Editing a nanobody against the ribonuclease P protein component

The target is the ribonuclease P protein component from Chloroflexota: MKRAFRLRQATDFSRVRRNGKSFPHPLVVLVALPNAEGTLRIGVSAGKAVGTAVVRNRAKRQLRASIDQLLPSLASGWDLIFLARGPIRDADFDQISTGVRSVLQRAGLLQRESAELNDRARLLH

The starting nanobody, numbered sequentially and not by an antibody scheme, is: QVQLQESGGGSVQPGGSLTLSCAASGYDLNGARFGWFRQAPGKENEGVAAIWWIIGFTTYADSVKGRFTISRDNAKDTVYLRMNSLKPEDTAIYYCASSRGGGGLSGPYKYWGQGTQVTVSS

Backbone model:
Amino acid sequence: MKRAFRLRQATDFSRVRRNGKSFPHPLVVLVALPNAEGTLRIGVSAGKAVGTAVVRNRAKRQLRASIDQLLPSLASGWDLIFLARGPIRDADFDQISTGVRSVLQRAGLLQRESAELNDRARLLH
Amino acid sequence: QVQLQESGGGSVQPGGSLTLSCAASGYDLNGARFGWFRQAPGKENEGVAAIWWIIGFTTYADSVKGRFTISRDNAKDTVYLRMNSLKPEDTAIYYCASSRGGGGLSGPYKYWGQGTQVTVSS
């Protein structure tokens, strides 16, 4: 995930967790809060329920990779936090990516215009 | 083509109520933020209220907090501004606006309606 999209300050994590709206999935929870700056800022967190430091770092890397695949489709103006849940330690990348997409779709944060253009181009071939 | 059409404006006595509507067409409401703006004669355009369509956050200017309520109807693709306890200072042209993304009450909006007049006078 590119550095420009990272939510980095501890106070920003607390603010988003307290004030944002949560969208749960068995593997991950999305917390979303609009920001007046008009930027897209994304944080990833994995608590002790996920496992050891090695396991938590693996979960965070997989979440970031999943989010990176969707960055072109994400709306700006949001502070987003993805919270890994315990079951993520046993999930493969496809399962994690499906969970990430699911919470973003339910939050209304994926732009249909990008998906529609891809579908239209596919139909023309 | 995106179209925002306001309605429900009119004249009312101080203390009265009006409800404005903004019907959206040609627009995927997923990820949309809607705002109501107003412009009084000789004044700058002022953000009044905003709603994020899916996520459901609402926000208000301090000058209208407690008197105005923004809401939406998913079946009609319509945003409402219910205005209670109206004052002469609320007299303005009210505009519906929309953009994608999070943003804020006064953040940039890409699409604008034509406006509807609200007049509050004795």

All structures and outcomes here are a model's predictions, and none has been measured.

The first candidate is D28E, in CDR1, where the binder's Asp28 lies against target Arg112 and forms a salt bridge with it. Carrying D28E, the binder is predicted to bind about as well as the starting design. Glu28 only grazes Arg112, and binder Asn30 loses its packing against target Gly108. The salt bridge therefore seems to contribute little. The starting sequence remains the working design.

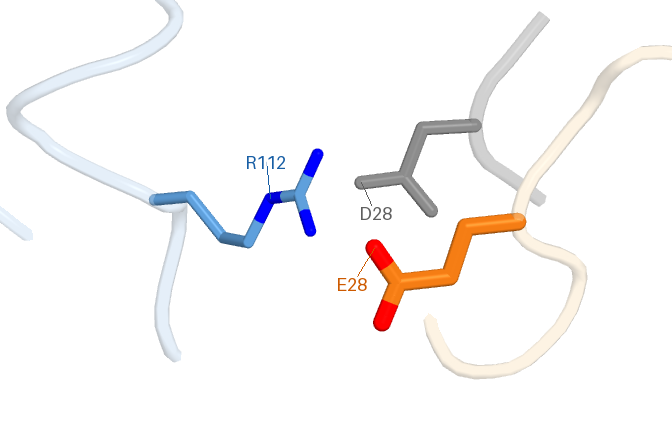
D28E beside target Arg112, with the old side chain in gray, the new one in orange and the target in blue. These views use one predicted model apiece and draw its polar contacts as dashes; the text follows the consensus of the predictions, so the two can differ.

Next is W52L/I54L, in CDR2. Trp52 rests on target Pro34 and Trp78, and Ile54 on target Ala107 and Gly108. With this pair, the binder likely ranks far below the working design, and the edits are dropped. The model finds no reliable binding pose. Losing the broad indole surface is a plausible cause, but the two edits cannot be separated.

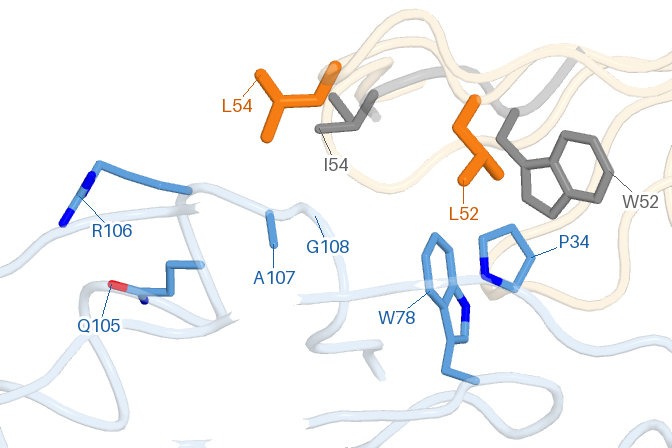
W52L/I54L with target Pro34, Trp78 and Gln105 through Gly108.

N30S changes a CDR1 asparagine that sits against target Gly108 and hydrogen-bonds to the backbone of target Leu110. The binder bearing N30S is expected to stick about as well as the working design. Ser30 just brushes Gly108. Elsewhere, binder Phe57 gains contact with target Trp78, while binder Gly103 loses its backbone bond to target Gly77. The asparagine's hydrogen bond appears dispensable, but the edit is not kept.

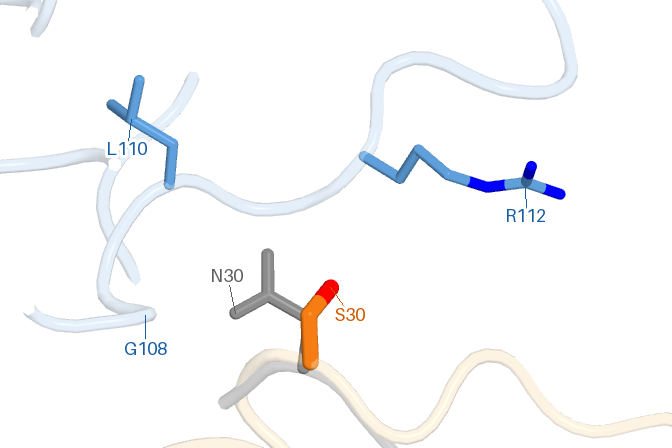
N30S with target Gly108, Leu110 and Arg112.

G102N adds a side chain in CDR3, where Gly102 makes a backbone-to-backbone hydrogen bond with target Ser76. When it is introduced, predicted binding declines sharply. The binder can no longer be placed with confidence. Such a close approach of two backbones may need glycine's small size or its conformational freedom, and Gly102 stays.

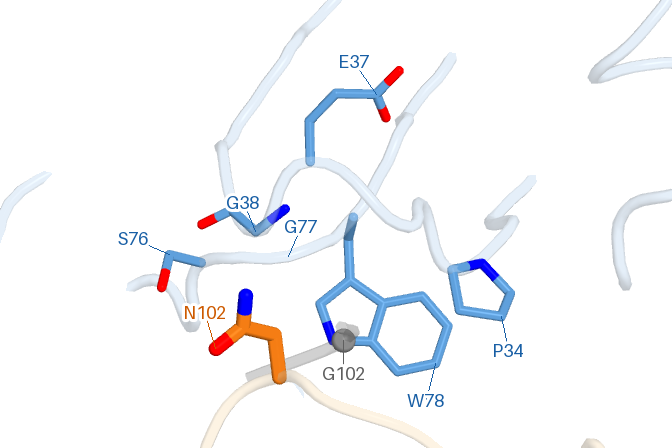
G102N with target Pro34, Glu37, Gly38 and Ser76 through Trp78.

F57D replaces a CDR2 ring that lies across target Gly20, Lys21, Leu33 and Pro34. Set against the working design, this variant is a much weaker binder in the model and is discarded. No dependable pose emerges. Aspartate probably cannot cover this largely nonpolar patch, and burying a carboxylate is costly even with a lysine nearby.

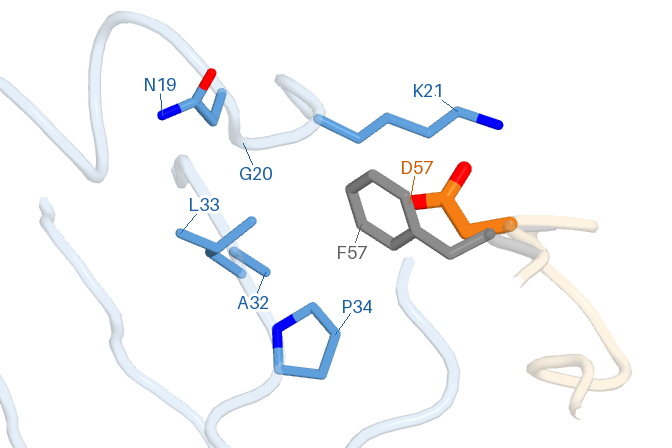
F57D laid onto the earlier design's pose, with target Asn19 through Lys21 and Ala32 through Pro34.

R100Q/G103Q edits CDR3 twice. Arg100 lightly touches target Glu113, and the Gly103 backbone hydrogen-bonds to the backbones of target Asn35 and Gly77. Carrying both edits, the binder is greatly improved in predicted binding and becomes the working design. Gln103 hydrogen-bonds to the backbone of target Ala36 and packs against Ala36 and Gly38, while Gln100 skims target Ala75 and Gln111. Binder Phe57 picks up target Trp78, and binder Asn30 comes away from target Gly108. Glutamine's reach and amide group plausibly suit the exposed backbone of the Ala36 loop, although this candidate alone cannot divide the credit.

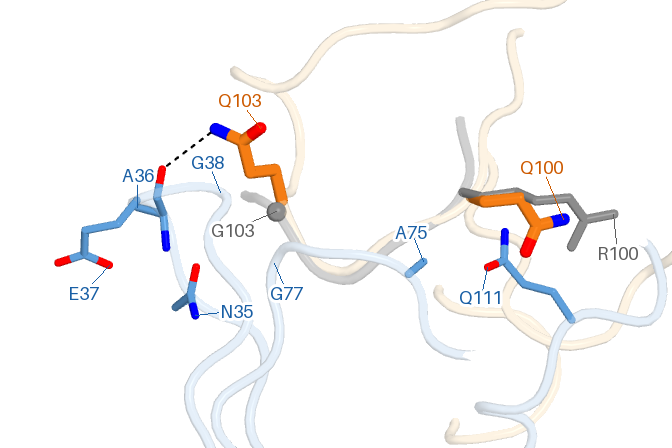
R100Q/G103Q with target Asn35 through Gly38, Ala75, Gly77 and Gln111.

G31S alters a CDR1 glycine whose backbone hydrogen-bonds to that of target Gly108. With G31S, the binder likely ranks above the working design, and the edit is carried forward. Ser31 gives up that bond and makes only faint contact with target Gly108, Leu110 and Gln111, so the contacts do not explain the gain. Serine might make the loop less floppy.

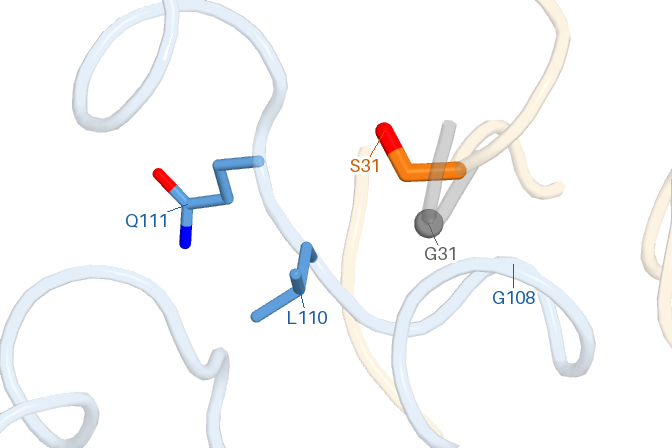
G31S with target Gly108, Leu110 and Gln111.

G102P returns to the CDR3 glycine that bonds to the backbone of target Ser76. The binder bearing it is predicted to stick far worse than the working design, so it is not kept. The binder shifts on the target, with Pro102 against target Ala75 and its backbone bonded to target Trp78. Binder Leu105 now meets target Pro34 and Asn35, but Gln100 leaves target Gln111, and Gln103 loses its bond to target Ala36 and its contact with Gly38. Proline has no backbone NH, but since asparagine also fares badly, the likelier lesson is that this position needs glycine.

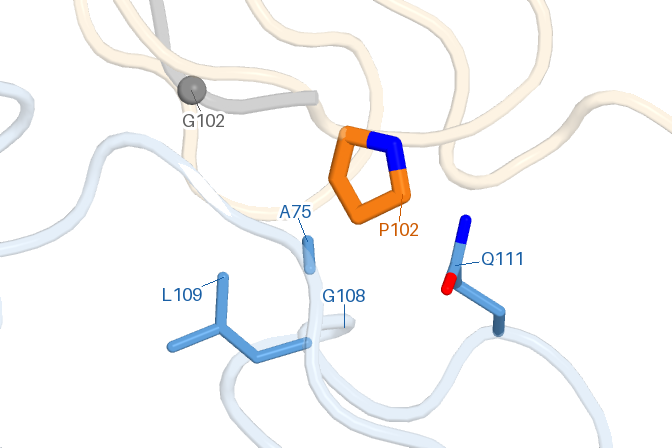
G102P, with the old binder laid onto the new pose, beside target Ala75, Gly108, Leu109 and Gln111.

D28E/F57L spans CDR1 and CDR2. Asp28 leans on target Arg112, and Phe57 now covers target Gly20, Lys21, Ala32, Leu33, Pro34 and Trp78. When the pair is introduced, modelled binding falls steeply, and neither edit is retained. There is no trustworthy pose to inspect. Because D28E alone makes little difference in the starting design, suspicion falls on F57L. Being hydrophobic may not be enough where a flat ring spans so much surface.

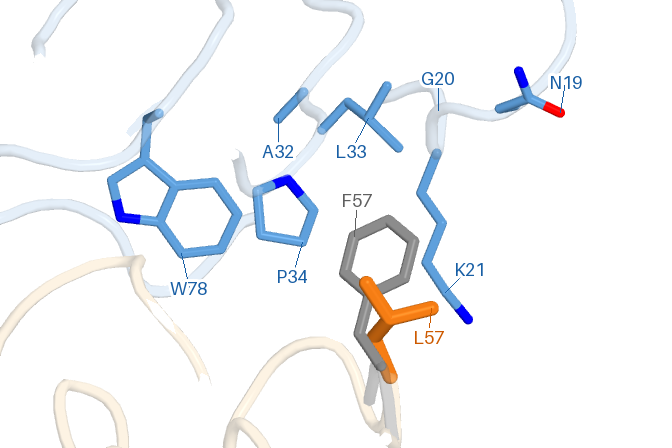
F57L laid onto the earlier design's pose, with target Asn19 through Lys21, Ala32 through Pro34 and Trp78.

I54V/S99G shortens two side chains. Ile54 in CDR2 contacts target Ala107 and Gly108, while Ser99 in CDR3 has no lasting contact with the target. This variant is a stronger predicted binder than the working design and replaces it. Val54 keeps Gly108, the binder's neighboring Ile55 takes over Ala107, and Gly99 also stays clear of the target. The smaller valine may let CDR2 settle more snugly, or glycine may ease the CDR3 conformation, but neither edit is tested alone.

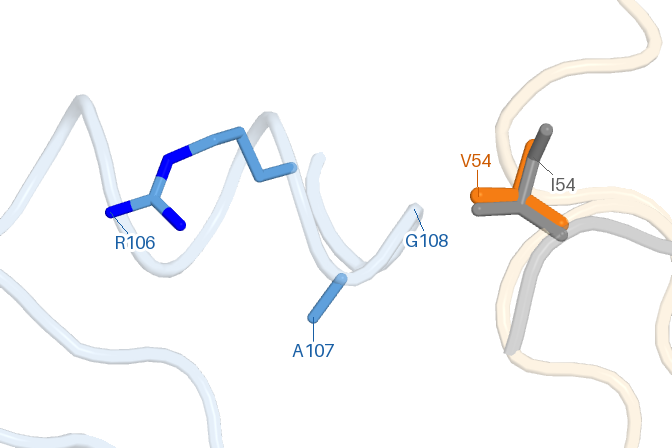
I54V with target Arg106, Ala107 and Gly108.

G101F puts a ring on a CDR3 glycine that lies just within reach of target Ala75, Ser76 and Trp78. Carrying G101F, the binder is severely impaired in computed binding, and the working design stands. The model cannot settle on a pose. Light contact apparently does not mean spare room, as a side chain here may crowd the target or distort the loop.

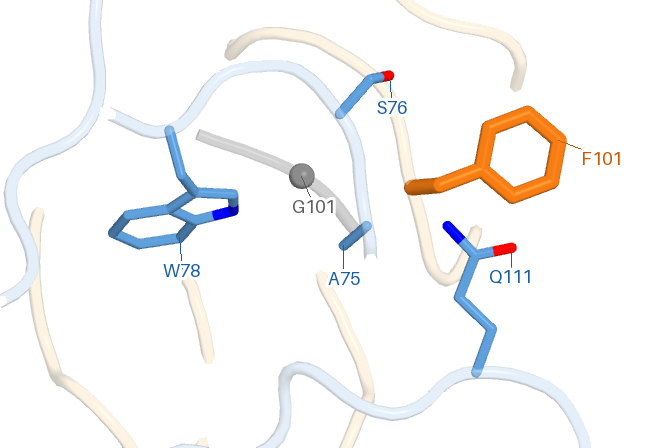
G101F with target Ala75, Ser76, Trp78 and Gln111.

D28E/G101A gives the same glycine only a methyl group and lengthens the aspartate that touches target Arg112. With these edits, the binder likely ranks far below the working design, and both are dropped. The pose moves, and neither new residue holds a contact with the target. Binder Gly102 loses its bond to target Ser76, Gln100 loses target Gln111, and Ile55 trades packing on target Ala107 for Lys21. Given the earlier neutral D28E result, alanine is the probable cause, which suggests that position 101 tolerates not even a small side chain.

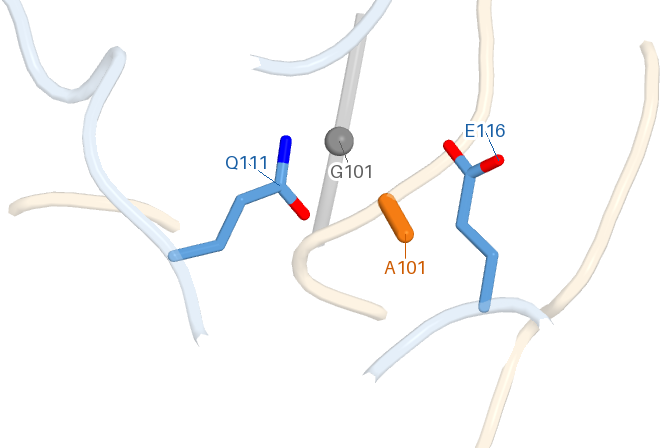
G101A, with the old binder laid onto the new pose, beside target Gln111 and Glu116.

Q103G restores the original glycine, removing the side chain that bonds to the backbone of target Ala36 and rests on Ala36 and Gly38. The binder bearing Q103G is expected to stick worse than the working design, so Gln103 stays. Gly103 only brushes target Asn35 and Gly77, while binder Val54 gains target Ala107. This reversal isolates position 103 and supports a contribution from its glutamine, though it does not show what R100Q adds.

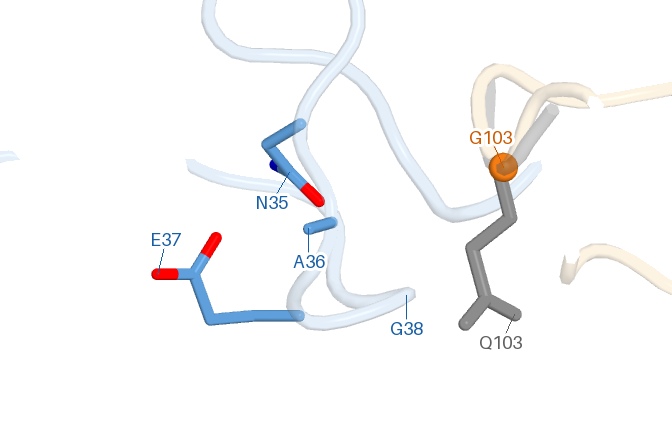
Q103G with target Asn35, Ala36, Glu37 and Gly38.

G56E/F57Y changes adjacent CDR2 residues. Gly56 grazes target Lys21, and Phe57 covers the target patch formed by Gly20, Lys21, Ala32 through Pro34 and Trp78. Set against the working design, the variant is predicted to be a far weaker binder and is not adopted. Glu56 finds no steady partner. Tyr57 hydrogen-bonds to the backbones of target Asn19 and Gly20 but no longer packs against Lys21, Ala32 or Trp78. Binder Val54 and Ile55 change partners, and Ile55 loses its backbone bond to target Lys21. The hydroxyl may draw the ring out of its seat, although replacing Gly56 could also disturb the loop.

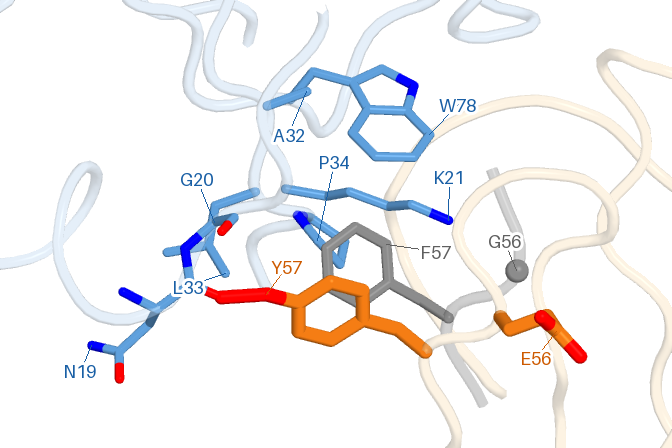
G56E/F57Y with target Asn19 through Lys21, Ala32 through Pro34 and Trp78.

D28T removes the charge from the CDR1 residue lying against target Arg112. When it is introduced, predicted binding holds about steady, and the working design is unchanged. Thr28 makes no persistent contact, and binder Ile55 loses target Ala107. As with glutamate, loosening the contact with Arg112 seems to cost little.

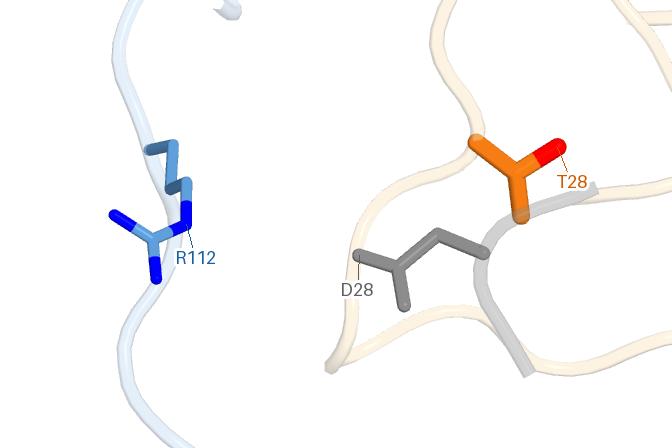
D28T with target Arg112.

The best design overall carries G31S/I54V/S99G/R100Q/G103Q. It has a confidently modelled interface and is predicted to bind far better than the start: QVQLQESGGGSVQPGGSLTLSCAASGYDLNSARFGWFRQAPGKENEGVAAIWWVIGFTTYADSVKGRFTISRDNAKDTVYLRMNSLKPEDTAIYYCASGQGGQGLSGPYKYWGQGTQVTVSS

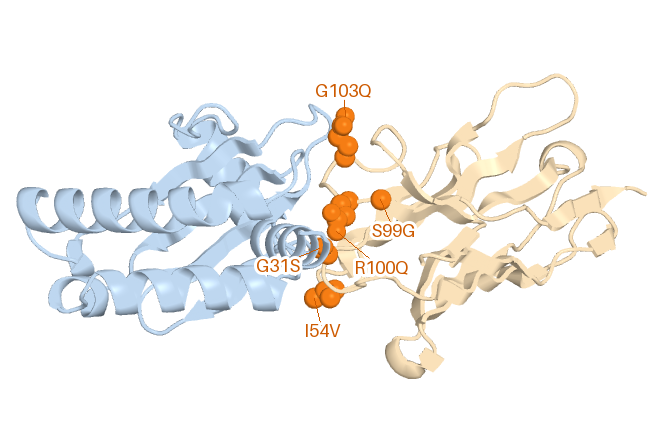
The whole final complex, with the target in pale blue, the binder in pale orange and side chains that differ from the start as orange spheres.

For this target, the predictions favor a hydrophobic CDR2. Phenylalanine at binder position 57 covers the surface around target Pro34 and Trp78, with Trp52 alongside. Ile55 packs on target Phe23, Trp78 and Ala107 while its backbone bonds to Lys21, and a compact branched residue at 54 meets target Gly108. In CDR3, they favor glycines at 101 and 102, which appear to let the backbone reach target Ser76, and glutamine at 103 to engage the target's Ala36 loop. Serine is preferred to glycine at binder position 31, whereas Val54, Gly99 and Gln100 are supported only as parts of paired edits.

Binder positions 28 and 30 tolerate the single edits tried without any predicted gain. The changes the predictions argue against are side chains at 101 or 102, a charged or aliphatic replacement for Phe57, and the pairs W52L/I54L and G56E/F57Y.